# Design review: a minibinder for ribose 5-phosphate isomerase B

The target was bacterial ribose 5-phosphate isomerase B.

Target sequence: MDKDKRIIIGSDHAAFELKEKIKDLLVGLDYEVEDAGTYSTTSVNYADFGKKVAKAVSDGTFDRGILLCGTGIGMSMQANRFKGVRAALCSDIFSVRMSRQHNDANILVMGGRVIGDILAFELVREWLDTPFEGGRHLDRILSLDEVG

Starting binder sequence: VSDFDNYDEFSDDISNIRDELRRLILEVIKSHPDFPKLELYRSLQRVRRRLSRKYFRALKEAKNAGQDLSSARPELMAKFIAEFKEEVKKMLKQ

Co-folded model of the target and the binder:
């Protein structure tokens, strides 16, 4: 149905290596990956890459994004400031499924200090494979879009 | 180098067409309650994303061709909004 296999990804320095591994996973799944930074392990302000990812999803140039940082908490709050962004901070399979099934999450946020690589890979796979259910959940999302 | 670097230059333009098309999507959904809502929403979002990208590319092409962007912006905006409305009409006839 949706055949847009383009994802924008970003991380801070603390999650740089996890981001590079997730890029490899996505390329292996035939996704085209845009890397918004960071580009090294050097410490940087997470706001720059987070803003780039959130704005791209908000504006529709990308359907979906992935954000990685230490805990993910601040990043998810920042991303949700952008119109149309539904960023979900997830650390387990159940929250990933609910972020998709009930909330149509379009940005997956993960804390690299909270979860390890293997779990992160499974969360990405599940997030990509889990469809939005619609129904009353769509009604709620459309109501939230009006508050804008 | 990626399209993202060029994105900052036209970021307000892209936000403006996004907002217009999001508003139209809400109107279409409200005015067609008999259509399958999830499928309509997803189809309209696909069209919005495609046309937003086309608008961005058209702005880049106009700049590279030396066109006056102050006149090109509103003309291209109106063109792609009209294209959205036409695609919606075709979609709803089916």
């Amino acid at each position: 149905m949706d055949k847009d296999k383009r994802i924008i990804i970003g991380s801070d320095h603390a999650a740089f290596e996890l981001k590079e591994k997730i890029k490899d996973l996505l390329v292996g799944l035939d996704y085209e990956v845009e890397d918004a930074g960071t580009y090294s392990t050097t410490s940087v302000n997470y706001a720059d890459f987070g803003k780039k990812v959130a704005k791209a999803v908000s504006d529709g140039t990308f359907d979906r994004g992935i954000l990685l940082c230490g805990t993910g908490i601040g990043m998810s709050m920042q991303a949700n400031r952008f119109k149309g962004v539904r960023a979900a901070l997830c650390s387990d399979i159940f929250s990933v499924r609910m972020s998709r099934q009930h909330n149509d999450a379009n940005i997956l946020v993960m804390g690299g200090r909270v979860i390890g690589d293997i779990l992160a890979f499974e969360l990405v796979r599940e997030w990509l494979d889990t469809p939005f259910e619609g129904g009353r959940h769509l009604d709620r999302i459309l109501s939230l879009d009006e508050v804008g | 180098v990626s399209d993202f670097d060029n994105y900052d230059e036209f970021s307000d333009d892209i936000s403006n067409i996004r907002d217009e098309l999001r508003r139209l999507i809400l109107e279409v959904i409200k005015s067609h309650p008999d259509f399958p809502k999830l499928e309509l929403y997803r189809s309209l979002q696909r069209v919005r994303r495609r046309l937003s990208r086309k608008y961005f590319r058209a702005l880049k092409e106009a700049k590279n061709a030396g066109q006056d962007l102050s006149s090109a912006r509103p003309e291209l905006m109106a063109k792609f909004i009209a294209e959205f409305k036409e695609e919606v009409k075709k979609m709803l006839k089916q």

Every structure and binding outcome described here was computed, and none was measured.

## Design 1: R49Y + S52R

Introduced into the starting binder, R49Y + S52R produced a loss in predicted binding. On the binder's second helix, R49 had lain against target G60 and formed a salt bridge with target D63, while S52 had only grazed target D59. The variant could not be placed reliably on the target. Tyrosine gave up a charge pair and arginine added bulk near the target's surface, so either could have been responsible. The starting binder remained the working design.

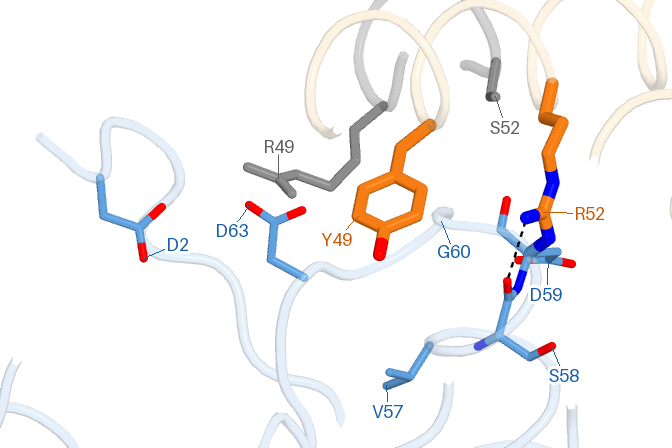
R49Y + S52R near target D59, G60 and D63, with old side chains in gray, new ones in orange and target residues in blue. Each close-up shows one of several predicted models, with close polar atoms joined by dashes; some don't hold up in repeat predictions, and the text doesn't count them.

## Design 2: F4M

When F4M was modelled, it came out ahead of the working design. F4, in the binder's N-terminal loop, had rested against target I8, E34 and A56, whereas M4 made no consistent contact in this model. Elsewhere, binder R53 gained a hydrogen bond to the backbone of target G60 and a contact with target T61, while binder R18 came near the like charge of target K83. A more flexible side chain may have let the binder settle differently, but the local contacts did not explain the gain. F4M was carried forward.

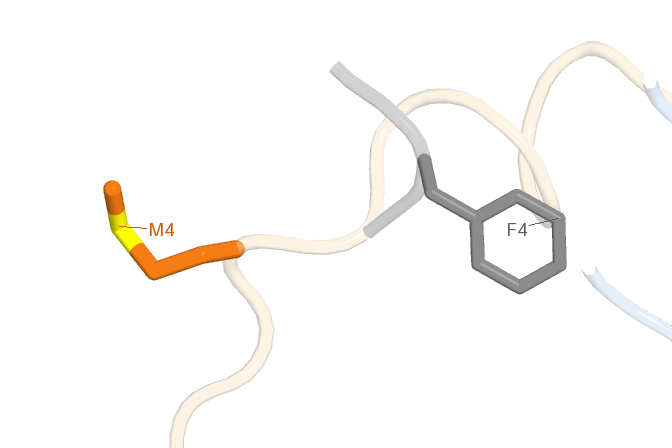
F4M, with the old binder laid onto the new pose and no target residue close enough to be drawn.

## Design 3: I14L + S15F + L26Y

The binder was modified through I14L + S15F + L26Y, and its predicted affinity fell sharply. Along its first helix, I14 had touched target D59, S15 had hydrogen-bonded to target K55, and L26 had sat against target L142 and E146. No dependable model of the new complex emerged. Phenylalanine could not keep the serine's hydrogen bond, and both new rings may have crowded the interface, although their effects were not separated. The set was dropped.

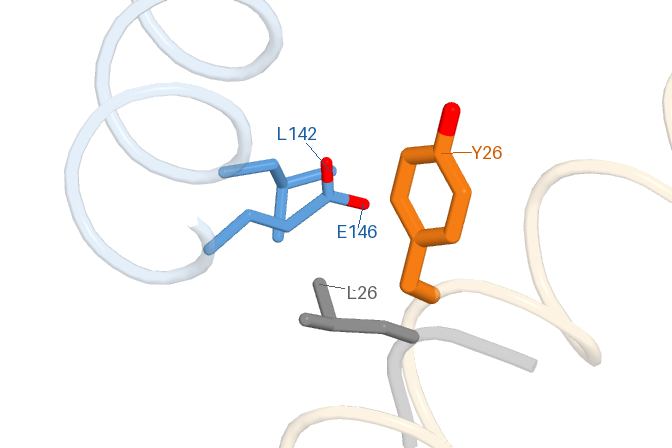
L26Y beside target L142 and E146.

## Design 4: D19Y + R48K + R53Q

The computed consequence of D19Y + R48K + R53Q for complex formation was a large loss. Binder D19, on the first helix, had paired with target K83. On the second, R48 had only brushed target S58 to G60, but R53 had formed a salt bridge with target D4 and contacted target G60 and T61. The variant's placement was uncertain. Removing two charge pairs seemed a likelier cause than the conservative change to lysine, and the working design stayed as it was.

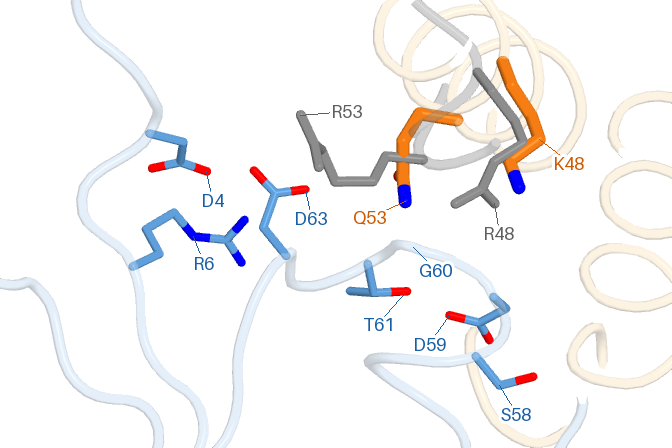
R48K + R53Q near target D4, R6, S58, D59, G60 and T61.

## Design 5: K37S + Y41E + R48W

Added to the working design, K37S + Y41E + R48W produced a steep drop in predicted binding. On the binder's second helix, K37 and Y41 had both covered target L138, with K37 also pairing with target D139 and Y41 reaching target L142. The variant had no well-defined binding position. A short serine and a charged glutamate would be poor partners for those leucines, and tryptophan may have been too large where binder R48 had made only light contact. None of the three was kept.

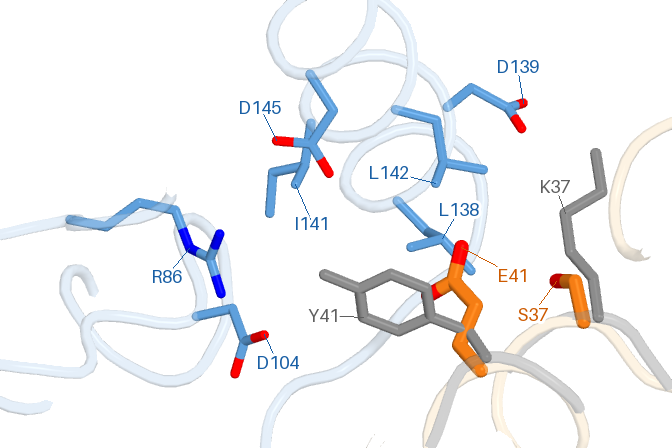
K37S + Y41E, with the variant laid onto the earlier design's pose, near target L138, D139 and L142.

## Design 6: L38I

Tested alone, L38I came out far behind the working design in the prediction. Binder L38, on the second helix, had nestled against target F132, G134 and L138, and with isoleucine the complex could no longer be modelled with confidence. The two side chains match in size and are both hydrophobic, but isoleucine branches closer to the backbone. The loss therefore suggested a need for leucine's shape, or perhaps its stronger preference for a helix. Leucine stayed.

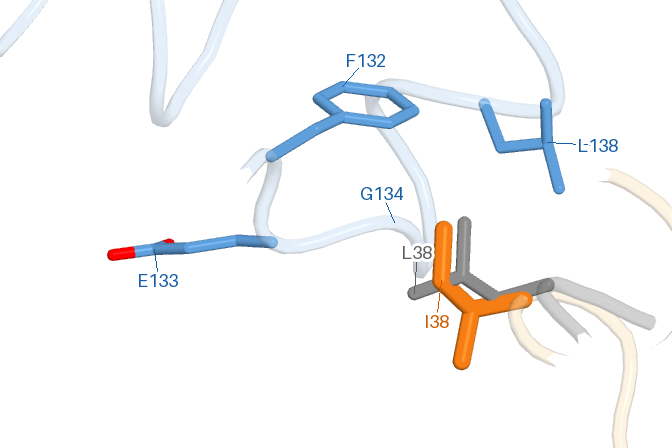
L38I beside target F132, E133, G134 and L138.

## Design 7: R53H

With R53H, the binder's expected affinity fell. This second-helix arginine had paired with target D4, hydrogen-bonded to the backbone of target G60 and leaned on target T61, despite the nearby positive charge of target R6. Histidine is shorter and mostly uncharged at neutral pH, so it probably could not replace those interactions, though the variant's pose was too uncertain to confirm this. Arginine was retained.

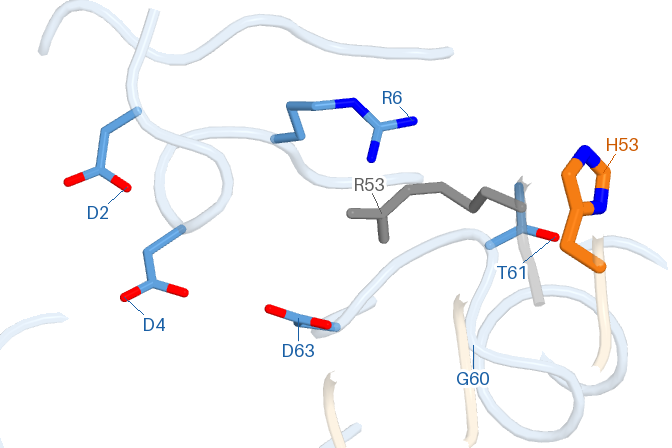
R53H among target D4, R6, G60, T61 and D63.

## Design 8: R18M + L26M + R49K

For R18M + L26M + R49K, the modelled effect on binding was a loss. Binder R18, on the first helix, had hydrogen-bonded to target S58 and formed a salt bridge with target D59, and methionine could replace neither interaction. The other substitutions were milder, keeping a hydrophobic residue by target L142 and a positive one by target D63. R18M was the most plausible cause, but it was not isolated and the variant gave no reliable pose. The working design was unchanged.

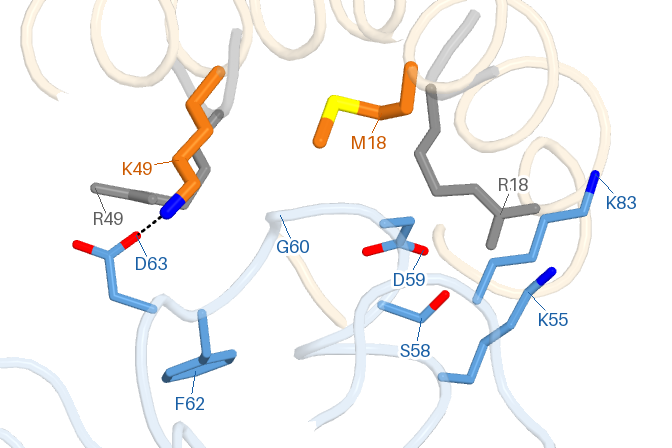
R18M + R49K near target K55, S58, D59, D63 and K83.

## Design 9: I14L + R50K

Introduced into the working design, I14L + R50K produced a large gain in predicted binding. On the binder's first helix, L14 kept the contact with target D59 and extended it to target T61. Position 50, on the second helix, had no lasting contact as either arginine or lysine. Binder Y7 gained a hydrogen bond to target T61 while leaving target K55, and the backbone of binder D3 bonded to target E34, although this brought two acids close together. Binder R53 lost its hydrogen bond to target G60.

A better fit around target T61 was a reasonable explanation, but a contribution from R50K could not be excluded. The result also suggested that the aromatic substitutions, rather than I14L, had harmed design 3. Both substitutions joined F4M in the working design.

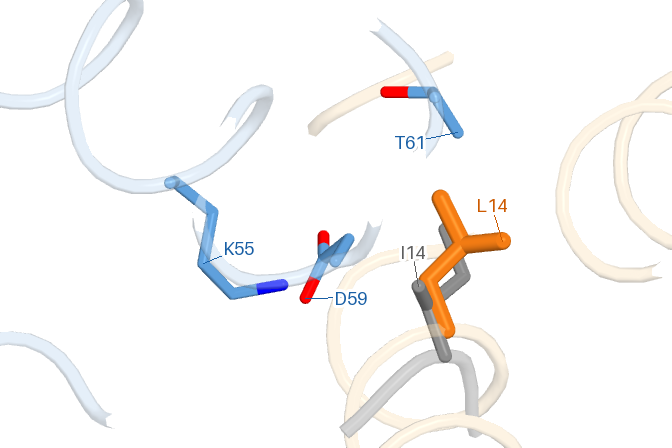
I14L beside target K55, D59 and T61.

## Design 10: S15F + Q45M + S52A

When S15F + Q45M + S52A was modelled, it finished far behind the working design. Binder S15 had hydrogen-bonded to target K55, and binder S52 to the backbone of target D59, while Q45 on the second helix had no regular partner. Both hydroxyls were removed, and the variant found no convincing position on the target. S15F had now appeared in two large losses, which made it the leading suspect without proving the case. The set was discarded.

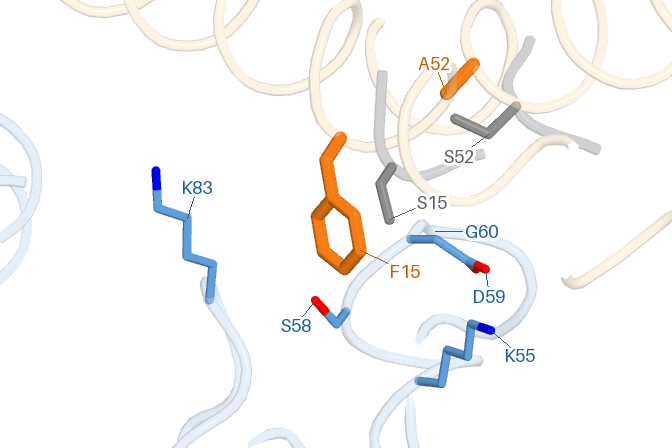
S15F + S52A near target K55, S58, D59, G60 and K83.

## Design 11: R18E + Y41F + R53E

The binder was altered through R18E + Y41F + R53E, and its computed affinity dropped steeply. Binder R18 had paired with target D59, so glutamate would set one acid against another. Binder R53 by now lay against target R6 and T61. An acid there might have suited target R6, but would also have been near target D4 and D63. Y41F kept the ring that had covered target L138 and L142. The charge reversals were the likelier causes, although no trustworthy pose was available to check, and nothing was carried forward.

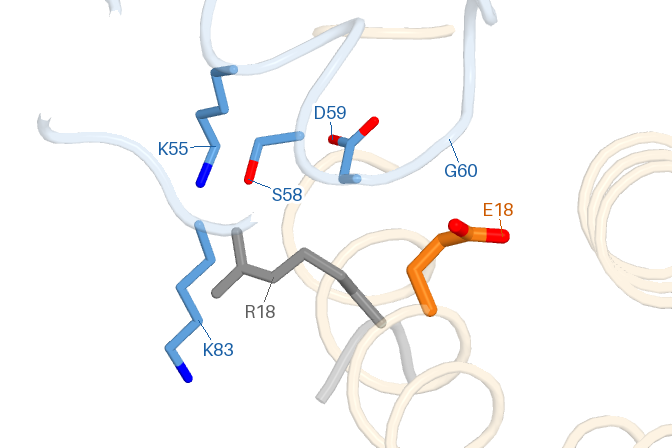
R18E among target K55, S58, D59, G60 and K83.

## Design 12: S15Q

The predicted consequence of S15Q was a large loss in binding. On the first helix, serine had hydrogen-bonded to target K55, whereas the longer glutamine bonded to target S58. Binder R18 and R22 gained contacts with the backbone of target S58 and with target G148, respectively. In the N-terminal loop, however, binder D3 lost its backbone bond to target E34 and its contact with target F62, and binder M4 moved from target A56 to K52. A larger residue at position 15 seemed to shift the binder at the loop's expense, consistent with both S15F results. Serine was kept.

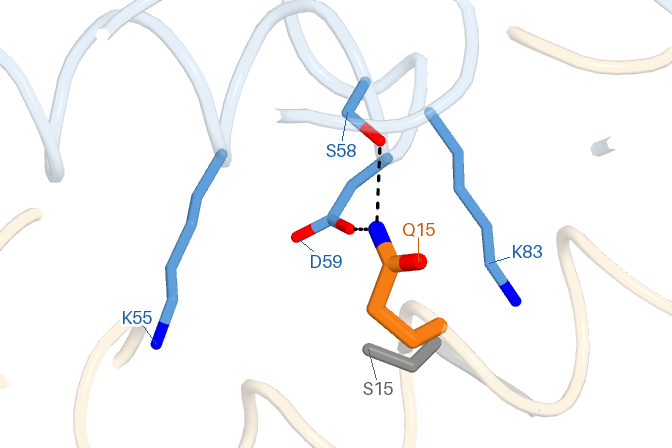
S15Q beside target K55, S58, D59 and K83.

## Design 13: L14F + D19F + R46Q

Placed in the working design, L14F + D19F + R46Q greatly weakened predicted binding. Binder L14 had fitted against target D59 and T61, and binder D19 had paired with target K83. R46, on the binder's second helix, had only skimmed target M1 and D2. The new complex was poorly defined, but a ring may have overfilled position 14, and the salt bridge was removed as in design 4. The substitutions were not adopted.

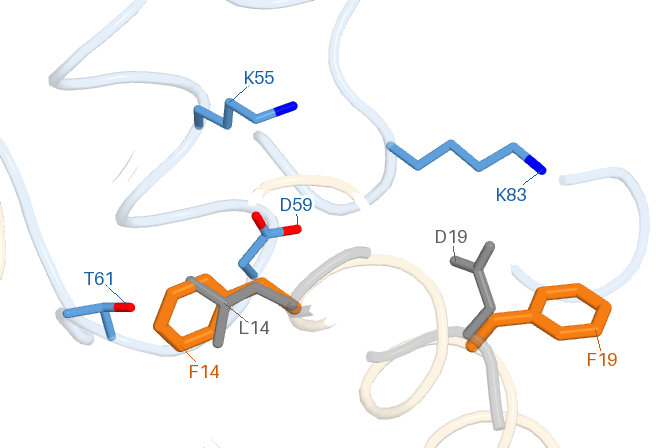
L14F + D19F near target K55, D59, T61 and K83.

## Design 14: Y7F

Modelled on its own, Y7F came out behind the working design. Binder Y7, early in the first helix, had rested on target A56 and T61 and hydrogen-bonded to target D59 and T61. Phenylalanine touched target A56 and F62 but made neither bond. The binder's loop also shifted, with D3 losing its backbone bond to target E34 and M4 trading target A56 for A36 and K52. The hydroxyl apparently helped position this end of the binder, and tyrosine was retained.

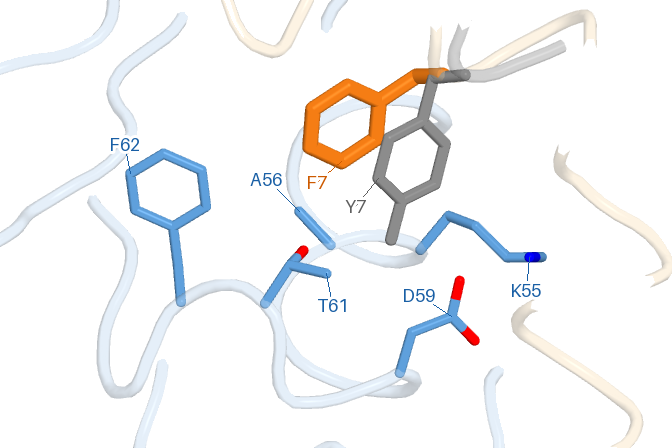
Y7F beside target A56, D59, T61 and F62.

## Design 15: D3E + R42Q + S52A

With D3E + R42Q + S52A, the binder's predicted affinity rose. In its loop, E3 kept the salt bridge with target R6, the backbone bond to target E34 and the contact with target F62, but its charge no longer sat close to that of E34. On the second helix, Q42 lost the arginine's hydrogen bond to the backbone of target F132, keeping only a marginal contact. Binder A52 exchanged a hydrogen bond to the backbone of target D59 for packing against target G60.

Reduced repulsion and the alanine's fit may have outweighed the lost bonds, though no substitution was isolated. S52A was evidently tolerable in this setting, adding to the suspicion of S15F in design 10. All three were carried forward.

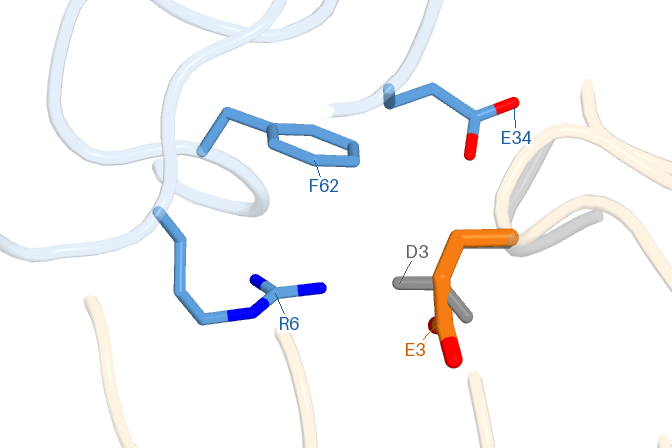
D3E beside target R6, E34 and F62.

## The final design: D3E + F4M + I14L + R42Q + R50K + S52A

Design 15 was the best overall. It was predicted to bind far better than the starting binder, with a confidently modelled interface.

Final sequence: VSEMDNYDEFSDDLSNIRDELRRLILEVIKSHPDFPKLELYQSLQRVRRKLARKYFRALKEAKNAGQDLSSARPELMAKFIAEFKEEVKKMLKQ

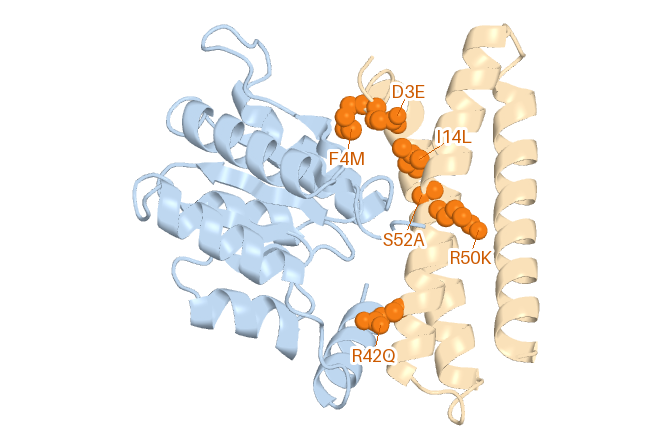
The whole final complex, with the target in pale blue, the binder in pale orange and the side chains that differ from the start as orange spheres.

## What the predictions favored

Around target K55 to D63 and K83, the predictions favored closely fitted side chains and complementary charges. On the binder, this meant tyrosine at 7 for its hydrogen bonds, leucine at 14, a small serine at 15, arginines at 18, 49 and 53 near the target's acids, and aspartate at 19 opposite target K83. Alanine at binder position 52 fitted against target G60. In the binder's loop, E3 paired with target R6, and M4 ultimately lay against target I8, E34 and A56.

Around target F132, L138 and L142, the models favored hydrophobic cover from binder I29, L38 and Y41, bordered by salt bridges from binder K37 to target D139 and from binder R22 to target D145. Binder R22 and I29 were never varied, so their roles rested on contacts alone.

The clearest changes to avoid came from single substitutions in the binder: isoleucine at 38, glutamine at 15 and, less severely, phenylalanine at 7 and histidine at 53. With less certainty about each position, the combined substitutions also argued against aromatic residues at 14, 15, 19 and 26, against removing or reversing paired charges, and against short polar or acidic side chains facing the target's leucines.